Tuning a nanobody against a DUF1476 domain-containing protein

The binder covers a patch of a DUF1476 domain-containing protein made of helical stretches and two short loops. One loop offers glycine, leucine and serine, the other glycine and leucine, and the helices mix charged side chains with methionine, tyrosine and alanine. All structures and binding effects described here are computed, and none has been measured.

Target sequence: MAGRAIDGRCPDVSGACGAVLSEMTTFDDREKAFEAKFVLDQEQEFKAIARRNRMLGLWAAEKMGLSSESADQYAAAVVRADFEQPGDEDVFRKVAGDFKASGLSVSEGEIRSKIDELASIAREGIRAGE

Starting binder, a nanobody (VHH): QVQLVESGGGSAQPGGSLRLSCAVSGSISSIDVMGWFRQAPGKQRELVARISRDGRVKNYADSVKGRFTISRDNGWNTVYLQSNSLKPEDSAVYYCNVLRYNPETSTFEAYWGQGTQVTVSS

Residues are numbered sequentially along each chain, without an antibody numbering scheme. Each mutant is built on the best design so far and compared with it.

1. Is the R56D+Y101F+S106G mutant likely to gain or lose affinity for the target? It is predicted to gain a great deal. In the binder's CDR2, R56D gives up a salt bridge to target E62. In CDR3, F101 lies against target Q73 and Y74 as the tyrosine did, minus the hydroxyl, and G106 keeps the backbone hydrogen bond to target K94, which needs no side chain. These contacts don't explain the gain, and no single mutation can yet be credited. All three are carried forward.

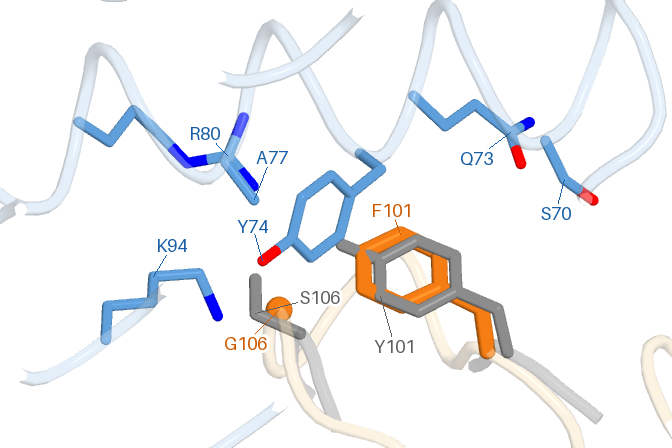
Y101F and S106G near target Q73, Y74 and K94, with old side chains in gray, new ones in orange and target residues in blue. Throughout, dashed lines are the polar contacts of just the one model drawn; the text counts only contacts that most of the models share.

2. Does D32F+R50N make the binder less effective? Yes, far less, by prediction. D32 in CDR1 touches target L66 and hydrogen-bonds to S70, while R50 in CDR2 bonds to the backbone of target M64 and S102 and leans on M64 and L104. The mutant has no reliable placement on the target. Phenylalanine cannot replace aspartate's bond, and asparagine lacks arginine's reach, so either could be responsible. Both are dropped.

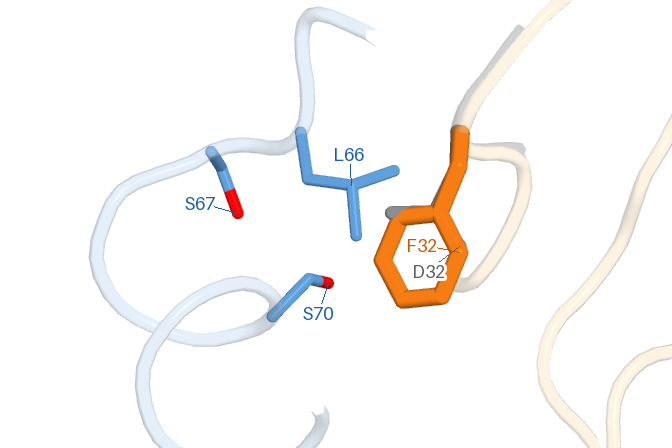
D32F beside target L66, S67 and S70, with the mutant laid onto the earlier design's pose.

3. Does L99F affect how the binder binds? It doesn't appear to, as predicted binding stays about the same. L99 in CDR3 rests against target S102, and the larger ring also reaches A101. There seems to be room for it, but the added contact brings no clear benefit, so leucine stays.

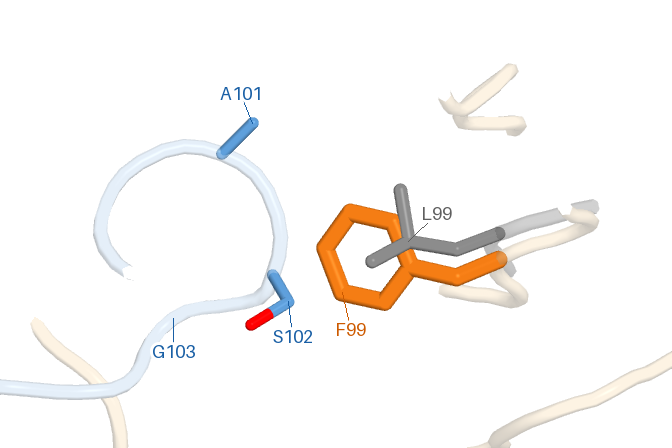
L99F next to target A101, S102 and G103.

4. Is the interaction likely to be reinforced by M34L+F101Y? No, it is likely to be badly undermined. Neither methionine nor leucine at CDR1 position 34 touches the target steadily. The restored tyrosine at 101 meets target Y74 but no longer Q73. The binder shifts, parting its S52 from target G65 and its N59 from target L104. This pair alone cannot tell us which mutation is to blame, and neither is kept.

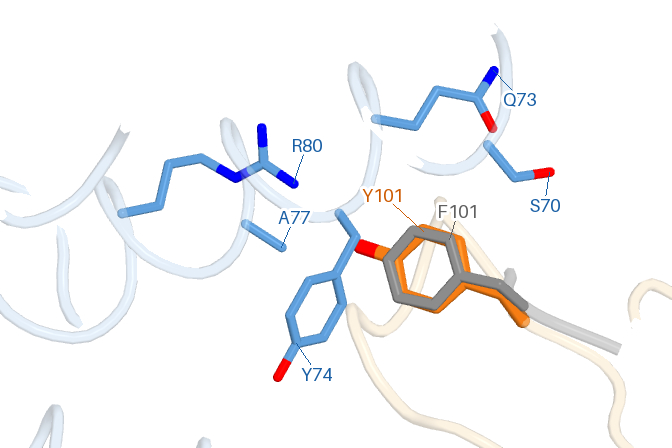
F101Y among target S70, Q73, Y74, A77 and R80.

5. Is F101Y on its own bad news for binding? Yes, the predicted loss is large. The ring still meets target Q73 and Y74, although binder N59 again loses target L104. The only chemical difference is a hydroxyl, which plausibly sits where it cannot make up for the water it sheds. This suggests that Y101F contributed to the first mutant's gain and that its reversal could account for the fourth's loss. F101 stays.

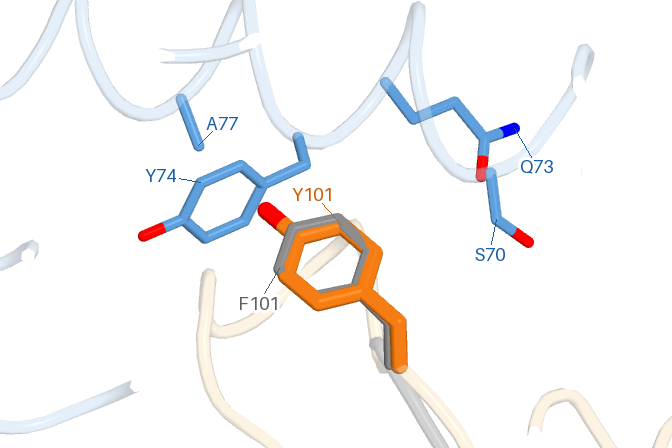
F101Y alone, beside target Q73, Y74 and A77.

6. Should we expect S52L+L99K+F101H to gain or lose affinity? We should expect a heavy loss. Beforehand, binder S52 sits against target G65, L99 against S102, and F101 against Q73 and Y74. Afterwards, no binding position can be assigned with confidence. Added bulk at 52, a charge at 99 and a more polar ring at 101 are all possible causes, and all three are discarded.

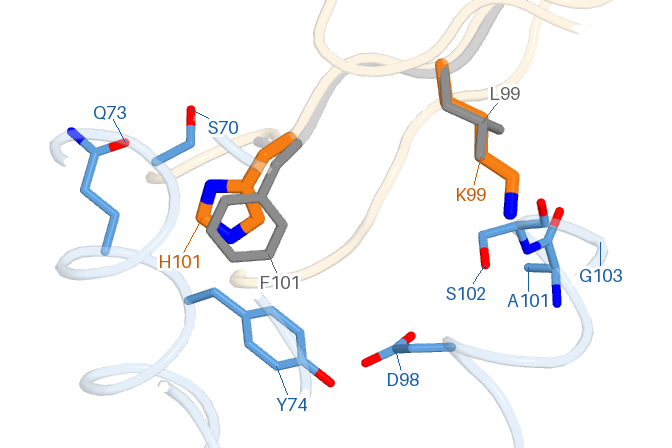
F101H and L99K near target Q73, Y74 and S102, with the mutant overlaid on the earlier design's pose.

7. Does S52Q leave the binder less effective? Yes, it is predicted to be much less effective. The small CDR2 serine nestles against target G65, whereas with glutamine the way the proteins meet becomes uncertain. A glycine lets a partner come close to its backbone, so there is probably little room for a longer side chain, which would also fit the result with S52L. Serine is retained.

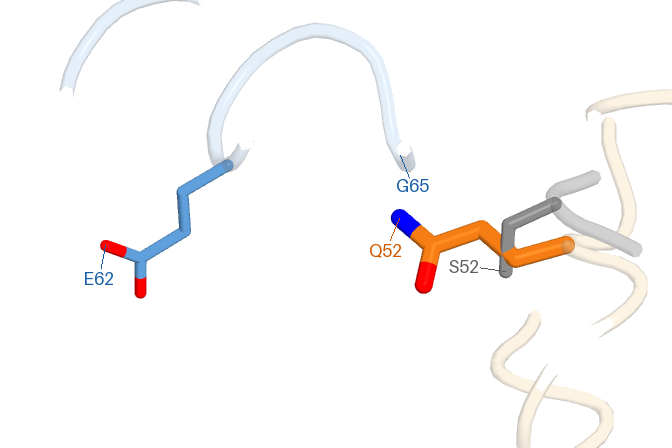
S52Q near target E62 and G65.

8. Does P103N+G106Y affect binding? It seems to: predicted binding weakens sharply. In CDR3, P103 touches target Q73 and makes a backbone hydrogen bond to R80, while N103 instead hydrogen-bonds to Q73. Y106 keeps the backbone bond to target K94, reaches A77 and bonds to R80. However, the binder moves, and its D32, S52 and N59 lose their contacts with target L66, G65 and L104, respectively. Replacing a rigid proline and a flexible glycine may reshape the loop at the expense of the wider fit. Neither mutation is kept.

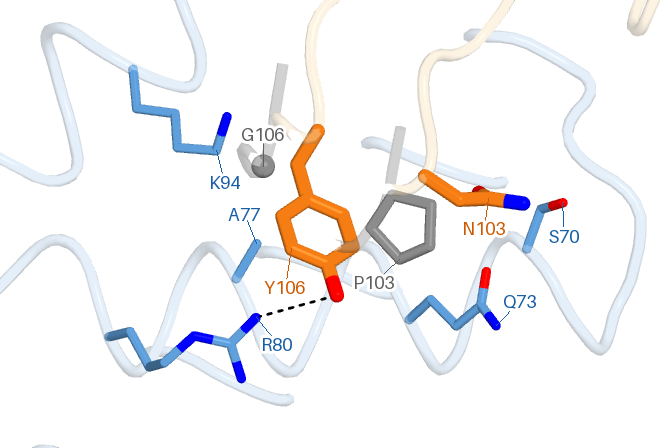
G106Y and P103N with target Q73, A77, R80 and K94.

9. Is D56R+A110N likely to reinforce the interaction? Yes, it is likely reinforced. Arginine returns to binder position 56 without regaining a steady contact. In CDR3, A110 had no lasting contact, but N110 hydrogen-bonds to the backbone of target A101. That bond is an appealing explanation, though the change of charge at 56 may also matter. Both mutations join the best design so far.

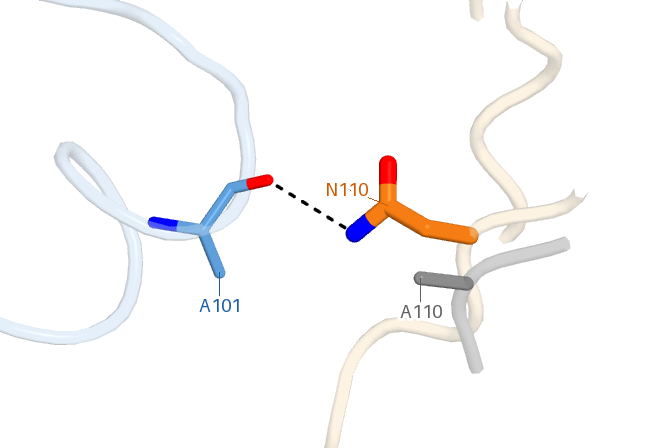
A110N beside target A101.

10. Is D32M+V33M+R53N bad news for binding? Yes, the prediction is far worse. Binder D32 touches target L66 and bonds to S70, its neighbor V33 grazes M64 and G65, and R53 in CDR2 bonds to S67. The mutant finds no dependable arrangement on the target. It may suffer from losing polar partners for the two serines or from crowding at 33. All three mutations are set aside.

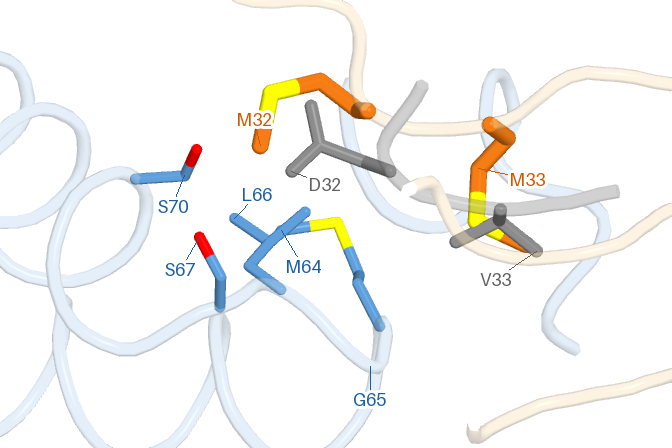
D32M and V33M along target M64 to S67 and S70, with the mutant placed on the earlier design's pose.

11. Will N59L gain or lose affinity? It is likely to lose some. N59 in CDR2 lies against target L104, but the leucine meets K63 instead. Binder V33 gains contact with target G65 and L66, and S52 trades its G65 contact for a hydrogen bond to S67, while R50 loses L104. Putting a leucine near a leucine may sound attractive, yet here it seems to loosen the hold on L104. N59 remains.

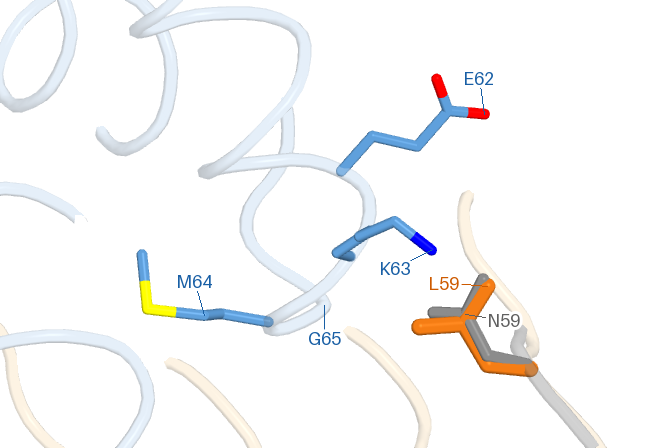
N59L near target E62, K63, M64 and G65, with the old binder laid onto the new pose.

12. Does G106M make the binder less effective? Yes, it is modelled as less effective. The methionine reaches target A76 and A77, but the backbone bond to K94 disappears. Binder D32 gains hydrogen bonds to target S67, while N110 loses its bond to A101. As may have happened with tyrosine, a large side chain at 106 appears to win local contacts while disturbing others. Glycine is kept.

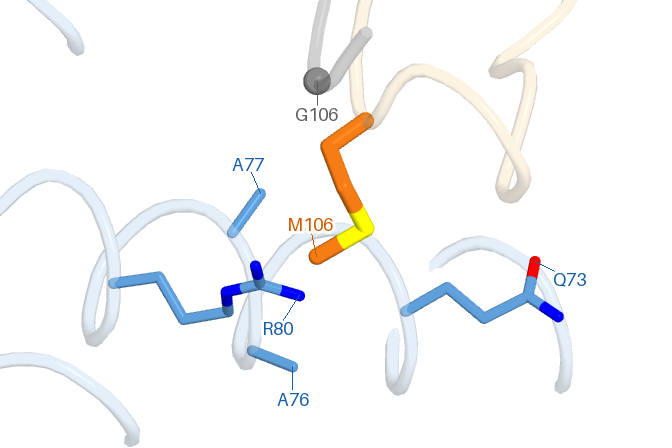
G106M near target Q73, A76, A77 and R80.

13. Does R50V+F108Y change binding? It seems to, with a steep predicted decline. Binder R50 links the target's M64 and S102 backbones, and F108 in CDR3 sits among target M64, L66, Y74 and D98. No trustworthy complex emerges for the mutant. Valine cannot make arginine's side-chain bonds, and a hydroxyl may be unwelcome in the largely nonpolar site around 108, but the two effects cannot be separated. Neither mutation goes forward.

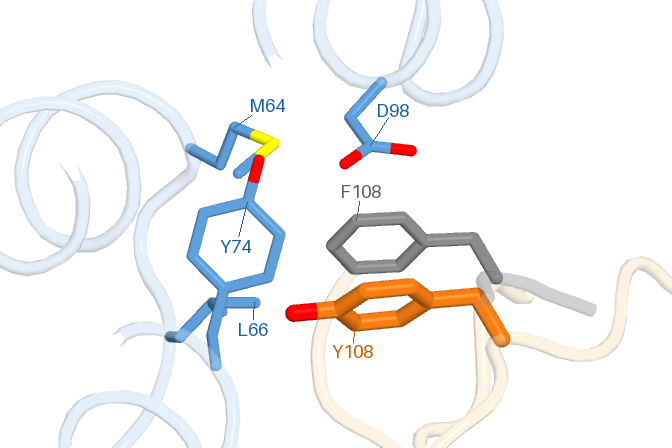
F108Y among target M64, L66, Y74 and D98, with the mutant superimposed on the earlier design's pose.

14. Is the interaction likely to be strengthened by V57Y? No, it is likely to be greatly weakened. V57 in CDR2 rests against target G65, whereas tyrosine meets E62. Binder V33 picks up G65, but N59 loses target L104. The ring is probably too large for valine's place beside the glycine, so V57 stays.

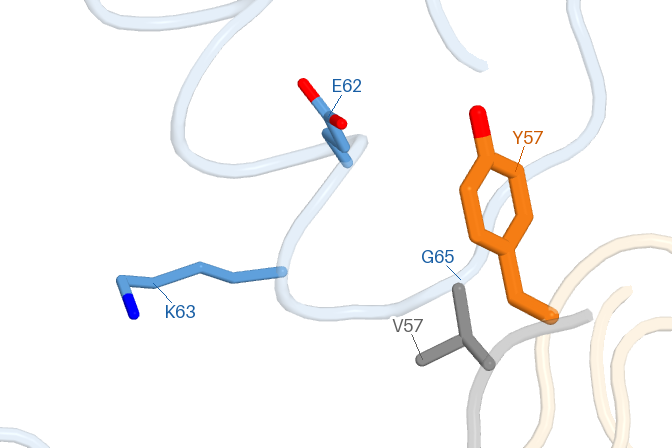
V57Y beside target E62, K63 and G65.

15. Is V33Y+P103H bad news for the binder? Yes, binding is predicted to fall a long way. Binder V33 only brushes target M64 and G65, and P103 sits against Q73. With both replaced, the binder's position is in doubt. Tyrosine may crowd the target's loop, or histidine may relax a turn that proline holds in shape. Both are left out.

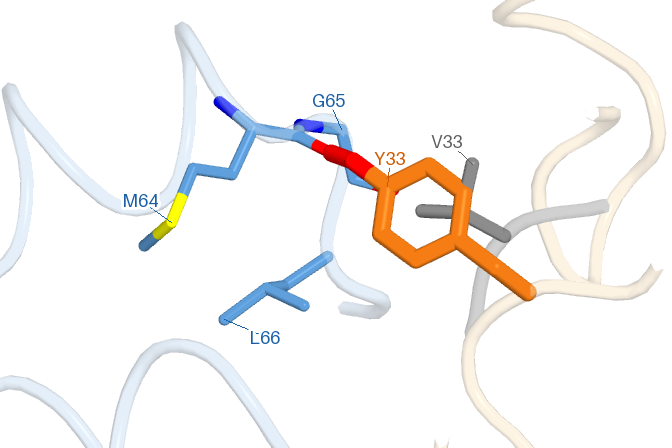
V33Y near target M64, G65 and L66, with the mutant laid over the earlier design's pose.

16. Is L99F, now made alongside R56 and N110, likely to gain or lose affinity? It is likely to gain. Where leucine touches only target S102, the ring meets M64, A101 and S102, and binder D32 adds a hydrogen bond to the backbone of target S67. The same mutation made little difference in the third mutant, where it did not reach M64. Its value therefore seems to depend on the surrounding design, perhaps because N110 helps position CDR3. F99 is kept.

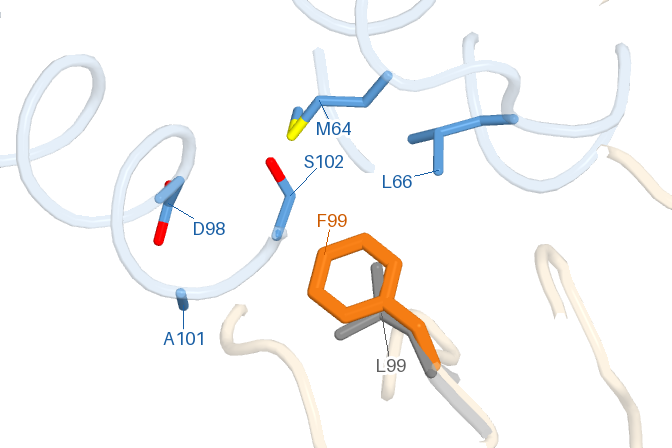
L99F among target M64, L66, D98, A101 and S102.

The best design overall carries L99F+Y101F+S106G+A110N, with position 56 back to its original arginine. It is predicted to bind far better than the start, and its interface is modelled with confidence.

Final sequence: QVQLVESGGGSAQPGGSLRLSCAVSGSISSIDVMGWFRQAPGKQRELVARISRDGRVKNYADSVKGRFTISRDNGWNTVYLQSNSLKPEDSAVYYCNVFRFNPETGTFENYWGQGTQVTVSS

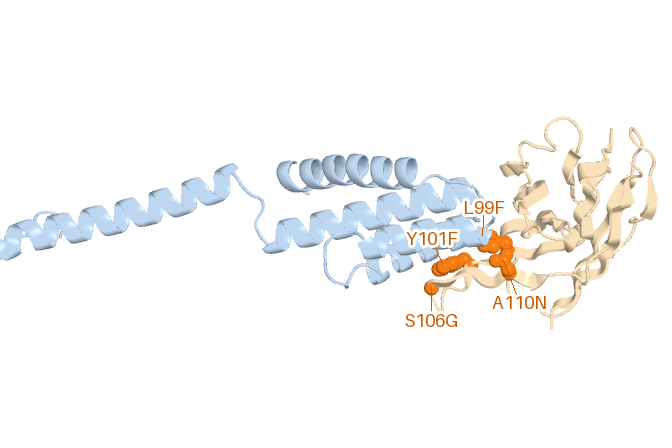
The final complex, with the target in pale blue, the binder in pale orange and the side chains that differ from the start as orange spheres.

What does this target want from a binder? The predictions favor phenylalanines in CDR3: F101 against target Q73 and Y74, F99 against M64, A101 and S102, and F108 among M64, L66, Y74 and D98. They also favor compact side chains at binder positions 52 and 57, beside target G65, glycine at 106, whose backbone bonds to K94, and N59 against L104.

The favored design also keeps R50 bonded to the target's M64 and S102 backbones, D32 to S67 and S70, and N110 to the A101 backbone, with P103 against Q73. These residues, like F108, were changed only in combination, so their individual worth is less certain. Framework residues F37 and L47 cover target G103 but were never varied.

The predictions argue against a hydroxyl on the ring at 101, bulk at 52, 57 or 106, and leucine at 59. More broadly, they give little reward for a new contact that comes at the cost of the existing fit against the target's two loops.